# Substitutions in a nanobody against a YceI-like protein

The target is a lipid/polyisoprenoid-binding YceI-like domain-containing protein from the Telluria group.

Target sequence: MVAGDSLVAITVRRGGPLARMGHDHVVATRQLEGFVDLDQGRTELRFRLDQLTVDEAALRKEAGLDTQPSLDAIDGTRRNMFSKVLQAQAHPWVLVRAAFEAGTKDRLRAEITLHGVTREYKVPLHLREEGATVLASGTFTVRQTDFGITPFAVFGGALAVKDELELRFAISARR

Starting nanobody, numbered sequentially along the chain: QVQLQESGGGLVQAGGSLRLSCAASGNTDIVNDMGWYRQAPGKEREFVAAIVDFFGDVYADSVKGRFTISRDNAKNTVYLQMNSLKPEDTAVYYCASATLDYWGQGTQVTVSS

This is the structural model for those sequences.
């Protein structure tokens, strides 16, 4: 059973010729639902897009982000992300089904469903067992366009979100 | 319909300051994110500054540190505070929505030496 201290964090980076004064963002959730089946080496997880936090100060620090958005900017980021970019009313869940690659516990084959589109990734991980607890962590990159999402852009593309999203996970599960 | 109206332009000596305003009316939800462009005689229109919820305040290199953009959401108005003005800042200044679908008529700023 996935524990409540699990974390998925996503770093969203800015790009375009005018991005020097803007902000990168971190969005995150600890409200993961699902299970880990160690005997079969597989997991199924889901989380809701409307439960993502935006720009927690500690997570920004861990991601090396050197600016701090105002509360108004954080609210605007949440509004823009959920309604304009992710269409969260139509596609409120992110689904993940993953299994170890054959012959290793160092890499997952993960199917991620976002925005109604499913894509497969090979995801490296570090797995640690501590008593009844299993801890799995790692980082990997997805592209928004893999899921049919157009990265947010204004002023004809002079300010834009990078297509690449940097995803970090730390999943805790108990038997 | 959305309408954008600039004000605050005029003549100022080098080193002086002006504050431009851009008031939005009509269906203003579509213009939550706004910017300023300028066009000098014989030159192409160029980006000056923008305020965008997702990205924050953004400035062209030529104005960074001298201009400050701000917004009053209750009045649906965006401001451009222009300090330490130079003759090179002389231009017609336009406000625009972030989609570039809506533009104001422009306001002249002239900086004398």

All structures and binding effects here are model predictions, so experiments might show something different.

## Y59W

Q: Binder Y59, in CDR2, grazes target M21. How would you characterise the impact of Y59W on the bound state?

A: The bound state is predicted to be stabilised, and this mutant becomes the baseline. W59 also only grazes M21, so the contacts do not explain the gain.

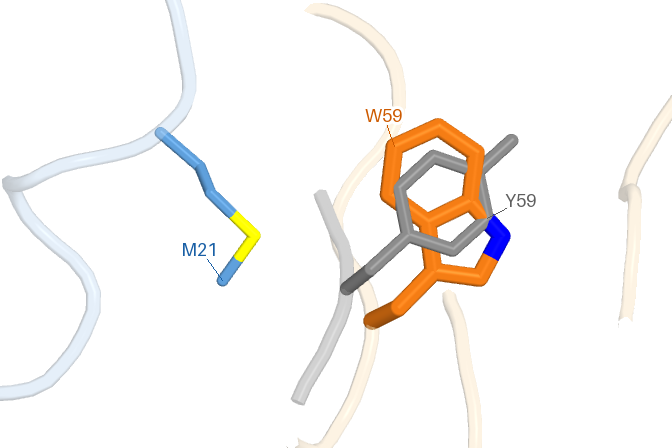
Y59W beside target M21, with the old side chain gray, the new one orange and the target blue. Only one of the repeated predictions is pictured each time, with dashes for its possible hydrogen bonds; the text counts only contacts that most of the models share.

## D29E

Q: Binder D29, in CDR1, has no lasting target contact. Is D29E likely to make the binder stickier?

A: No, predicted binding is about the same, and the baseline keeps D29. The longer glutamate carries the same charge and finds no steady partner either.

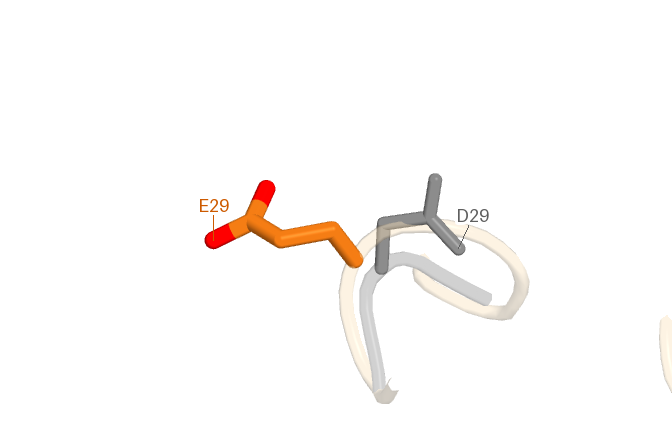
D29E, with no target residue near enough to draw.

## D33L and F55L

Q: Binder D33, in CDR1, brushes target F152. Binder F55, in CDR2, nestles against target R14, F152, V154, L159, A160 and V161, and shares a backbone hydrogen bond with H23. Which way does binding move with D33L and F55L?

A: Sharply downward in the prediction, with no reliable bound arrangement. Leucine may underfill the largely hydrophobic site of F55, but the two effects cannot be separated. Neither substitution is kept.

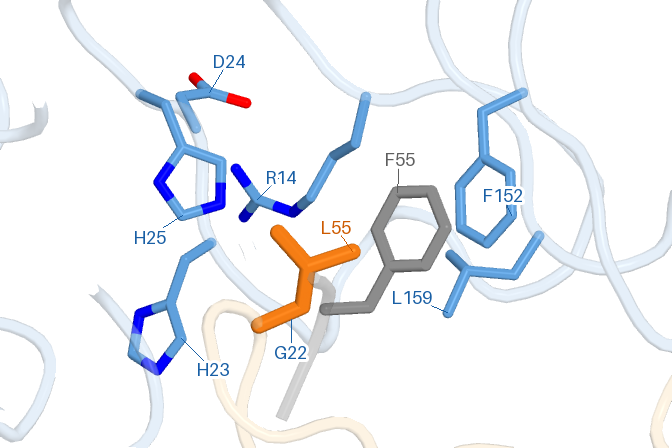
F55L laid onto the baseline pose, near target R14, H23, H25, F152 and L159.

## V58T

Q: Binder V58, in CDR2, rests against target M21 and L159. How does V58T affect the bound state?

A: The modelled bound state is greatly destabilised, so V58 stays. The mutant cannot be placed with confidence. Threonine is about valine's size, which suggests that the trouble is a hydroxyl facing two greasy side chains.

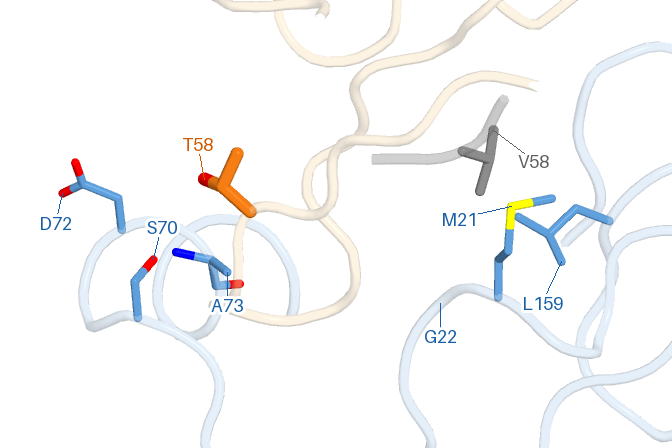
V58T laid onto the baseline pose, with target residues including M21, G22 and L159.

## G35T and F54P

Q: Binder G35, in CDR1, skims target F155. Binder F54, in CDR2, contacts target H25, T77, F152 and V161, with a backbone hydrogen bond to H25. Are G35T and F54P likely to make the binder stickier?

A: No, it is predicted to be far less sticky, and both are dropped. No dependable complex emerges. Proline removes an aromatic ring and the backbone NH, while threonine might crowd F155; either could be responsible.

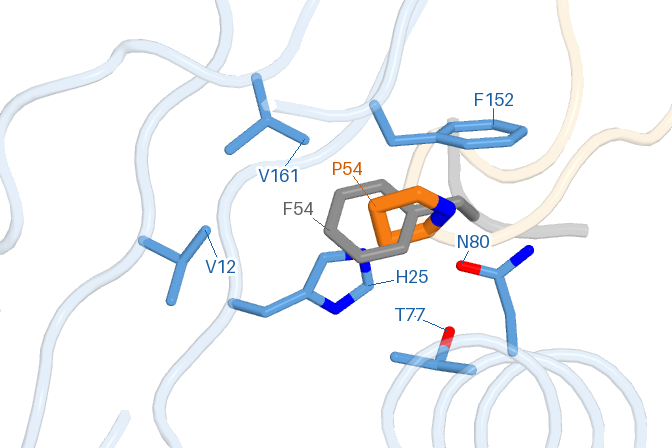
F54P among target V12, H25, T77, N80, F152 and V161.

## F54L, A98P and L100F

Q: Binder F54 sits against target H25 and F152, among others. In CDR3, binder A98 contacts target V154 and F155, hydrogen bonding backbone to backbone with F155, which binder L100 also touches. What do F54L, A98P and L100F do to the bound state?

A: They are predicted to destabilise it severely, and the baseline stands. The new contacts are uncertain. Proline could disturb the backbone pairing and the other substitutions could spoil the packing, but none is tested alone.

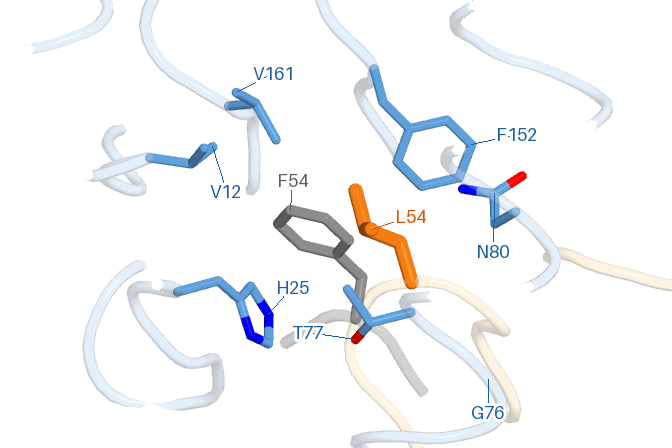
F54L with target V12, H25, T77, F152 and V161 nearby.

## V31G

Q: Binder V31, in CDR1, makes no persistent target contact. For V31G, what is the direction of any change in binding?

A: There is essentially no computed change, so V31 remains. Glycine makes no steady contact either, suggesting that this side chain contributes little here.

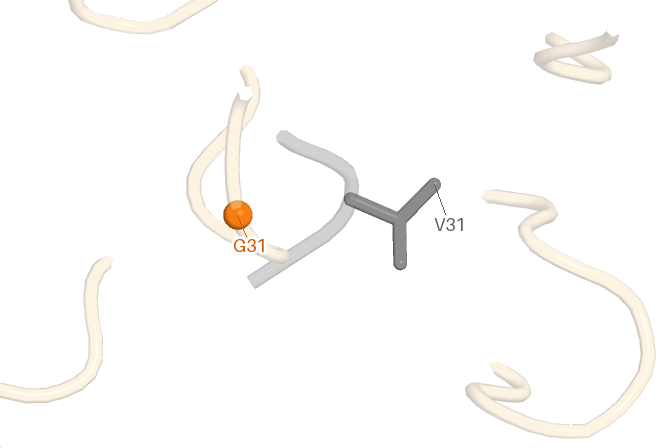
V31G, with the baseline laid onto the mutant's pose and no target residue close enough to draw.

## A50P

Q: Binder A50, in CDR2, lies against target F155. How would you characterise the impact of A50P on the bound state?

A: It is strongly destabilised in the model, and A50 is retained. No convincing pose is found. Proline's restricted backbone may distort the segment that meets F155.

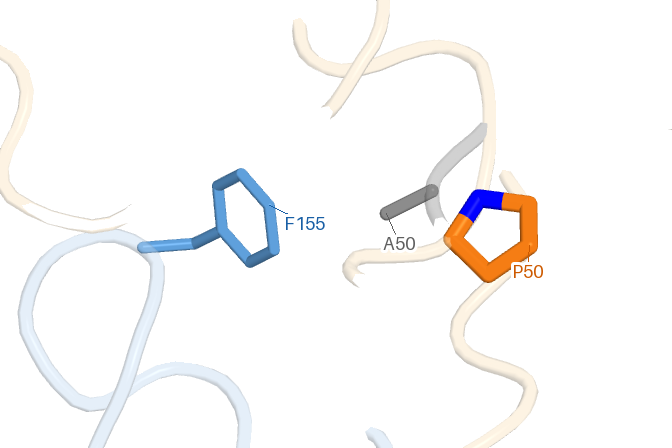
A50P laid onto the baseline pose, beside target F155.

## F55W

Q: Binder F55 fits among target R14, F152, V154, L159, A160 and V161. Is F55W likely to make the binder stickier?

A: No, it is expected to be much less sticky, so F55 stays. The mutant has no trustworthy placement. Aromatic character alone seems insufficient: the site probably suits the particular size and shape of phenylalanine.

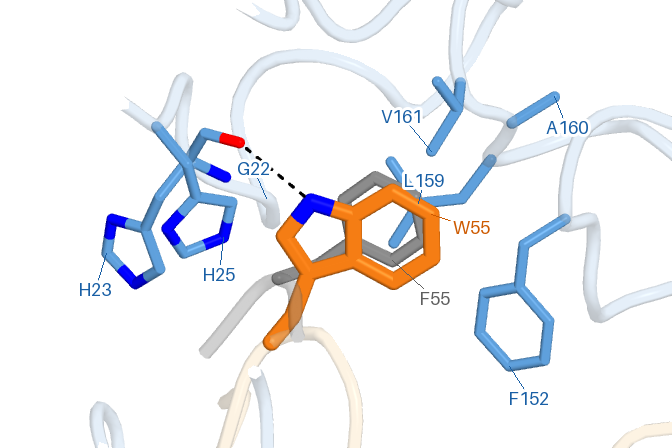
F55W among target H23, H25, F152, L159, A160 and V161.

## F54T, F55H and D57I

Q: Binder F54 and F55 both contact target F152 and V161, while binder D57, also in CDR2, grazes target M21. Which way does binding move with F54T, F55H and D57I?

A: Predicted binding falls steeply, and all three are discarded. The model cannot settle on a complex. Making both phenylalanine positions more polar plausibly sacrifices hydrophobic burial, though D57I may contribute.

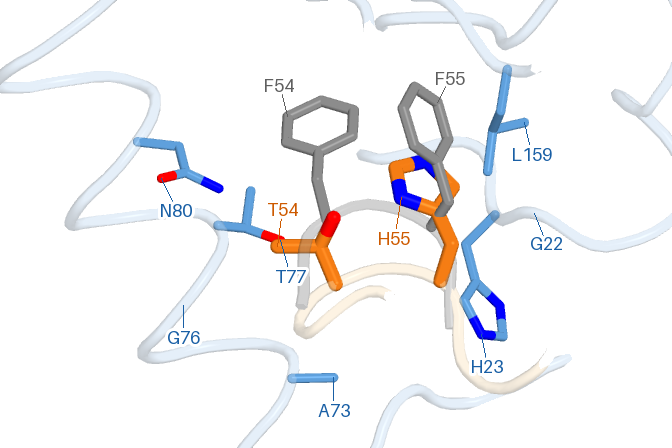
F55H and F54T near target H23, G76, T77, N80 and L159.

## N32Q, V52I and F55I

Q: Binder N32, in CDR1, lightly touches target R79. Binder V52, in CDR2, contacts target V154 and F155, and binder F55 shares V154. How do N32Q, V52I and F55I affect the bound state?

A: The computed bound state is greatly destabilised, and none is carried forward. Without a reliable pose, the cause is unclear. Branched isoleucine may be a poor replacement for the flat ring at 55, or too bulky at 52.

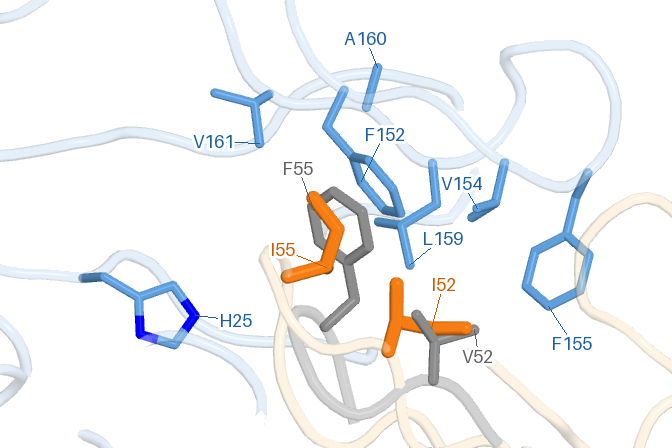
F55I and V52I near target F152, V154, F155, L159 and V161.

## L100V

Q: Binder L100, in CDR3, leans on target F155. Is L100V likely to make the binder stickier?

A: No, the prediction is far less sticky, so L100 remains. The bound geometry becomes uncertain. Valine is also hydrophobic, but it is shorter and branches nearer the backbone, so it may fail to reach F155.

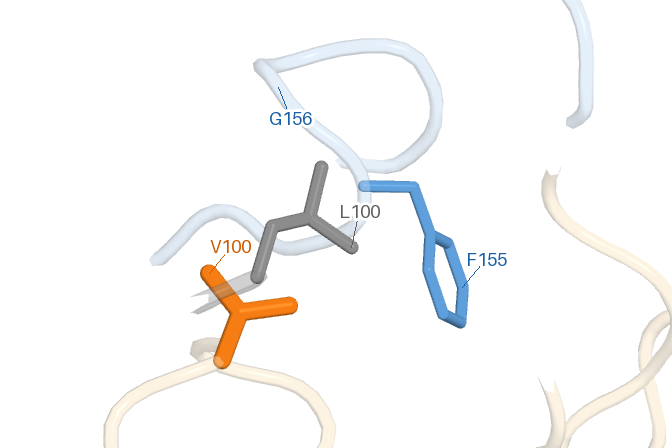
L100V beside target F155 and G156.

## G56S

Q: Binder G56, in CDR2, just brushes target H23. For G56S, what is the direction of any change in binding?

A: Downward: modelled binding deteriorates greatly, and G56 is kept. No credible pose results. Glycine may permit a turn that positions binder F54 and F55, or there may be no room for a side chain.

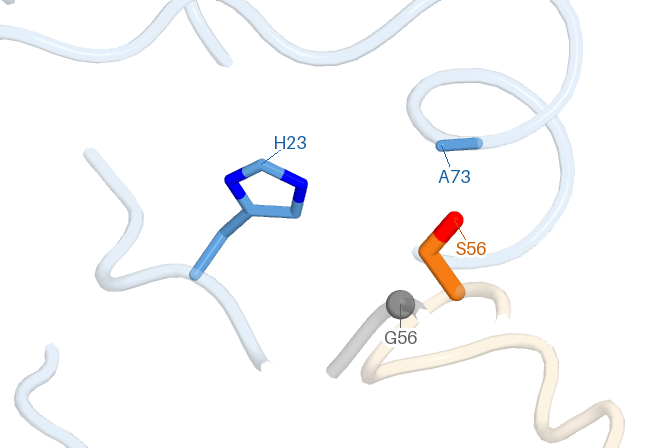
G56S near target H23 and A73.

## F54H

Q: Binder F54 is held against target H25, T77, F152 and V161. What does F54H do to the bound state?

A: It is predicted to destabilise it heavily, so F54 stays. The new contacts cannot be assigned reliably. Histidine keeps a flat ring but is smaller and more polar, probably a poor match for F152 and V161.

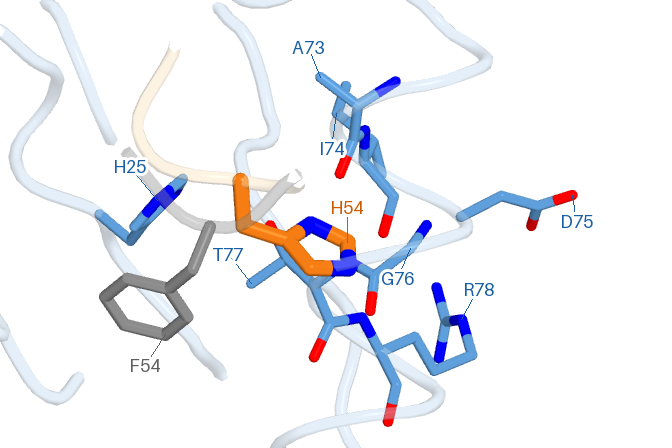
F54H laid onto the baseline pose, near target H25, A73, G76 and T77.

## V52R, F55I and D57Y

Q: Binder V52 meets target V154 and F155, binder F55 fills the adjoining hydrophobic site, and binder D57 skims target M21. Are V52R, F55I and D57Y likely to make the binder stickier?

A: No, it is computed to be much less sticky, and the baseline is unchanged. No well-defined complex appears. A long, charged arginine in a nonpolar patch and the loss of the ring at 55 are both plausible causes, though neither is isolated.

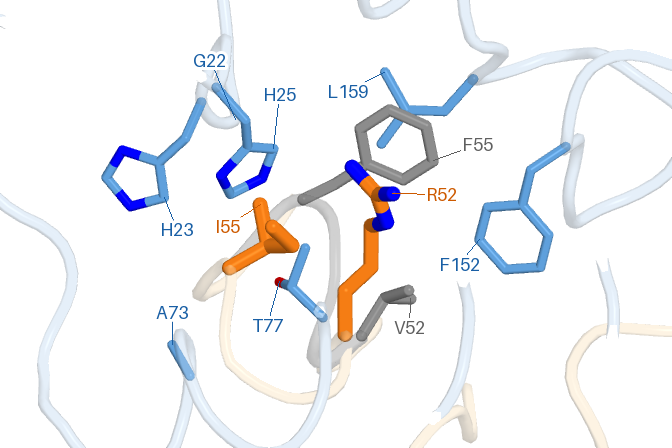
F55I and V52R laid onto the baseline pose, near target H23, H25, T77, F152 and L159.

## D29E, N32R and D101R

Q: Binder D29 in CDR1 and D101 in CDR3 lack steady target contacts, while binder N32 grazes target R79. Which way does binding move with D29E, N32R and D101R?

A: Upward: predicted binding improves, and all three join W59 in the baseline. None of the new residues holds a steady contact. Binder V52 also loses its packing against target V154, and binder D53 its salt bridge to target R79, so the contacts leave the gain unexplained. D29E was neutral alone, which hints at a role for the arginines or the combination.

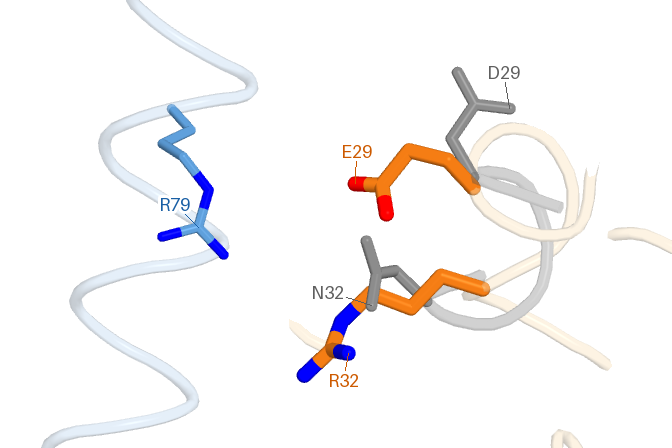
N32R and D29E with target R79.

## V31G and A96T

Q: Neither binder V31 in CDR1 nor A96 in CDR3 touches the target consistently. How would you characterise the impact of V31G and A96T on the bound state?

A: The modelled bound state is stabilised, and both are kept. G31 has no steady contact, while T96 brushes target F155. Binder R32 gains a hydrogen bond to the backbone of target D72, binder D53 now meets target A73, and binder Y37 loses its packing against F155.

The loops may have settled differently, perhaps helped by glycine's flexibility. V31G alone was neutral, but on a baseline without R32, so neither substitution can take sole credit.

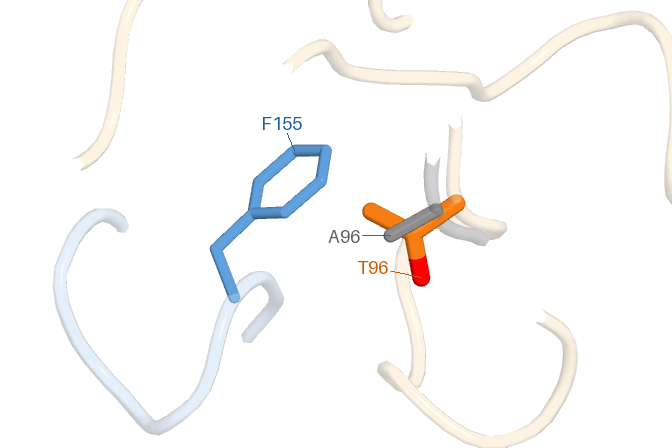
A96T beside target F155.

## Y59W, D29E, N32R, D101R, V31G and A96T together

The best design carries these six substitutions. It is predicted to bind far better than the start, with moderate confidence in its interface.

Final sequence: QVQLQESGGGLVQAGGSLRLSCAASGNTEIGRDMGWYRQAPGKEREFVAAIVDFFGDVWADSVKGRFTISRDNAKNTVYLQMNSLKPEDTAVYYCTSATLRYWGQGTQVTVSS

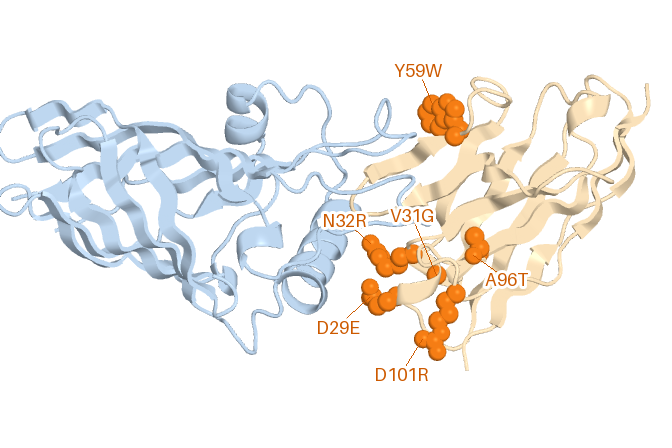
The whole final complex, with the target pale blue, the binder pale orange and side chains that differ from the start as orange spheres.

## What this target wants from a binder

The predictions favor a closely fitted hydrophobic core. Binder F54 and F55 cover target F152, V161 and their neighbours, with backbone hydrogen bonds to H25 and H23. Small or aliphatic binder residues A50, V52, A98 and L100 surround target F155. Nonpolar binder V58 meets target M21 and L159, and tryptophan is preferred over tyrosine at binder position 59, beside M21. In the framework, binder F47 covers target L18.

Around this core, the favored design has complementary polar groups. Binder D61 forms a salt bridge with target R20, binder E29 with target R79, and binder R32 and R71 with target D72, which also hydrogen bonds to binder N73. Their individual worth is unresolved, and like charges remain close: binder R32 to target R79, and binder D53 to target D72.

The predictions argue against tryptophan at binder position 55, histidine at 54, threonine at 58, valine at 100, proline at 50 and serine at 56. They favor preserving the core, where even conservative substitutions are costly, and varying its periphery, while keeping the glycine next to the two phenylalanines.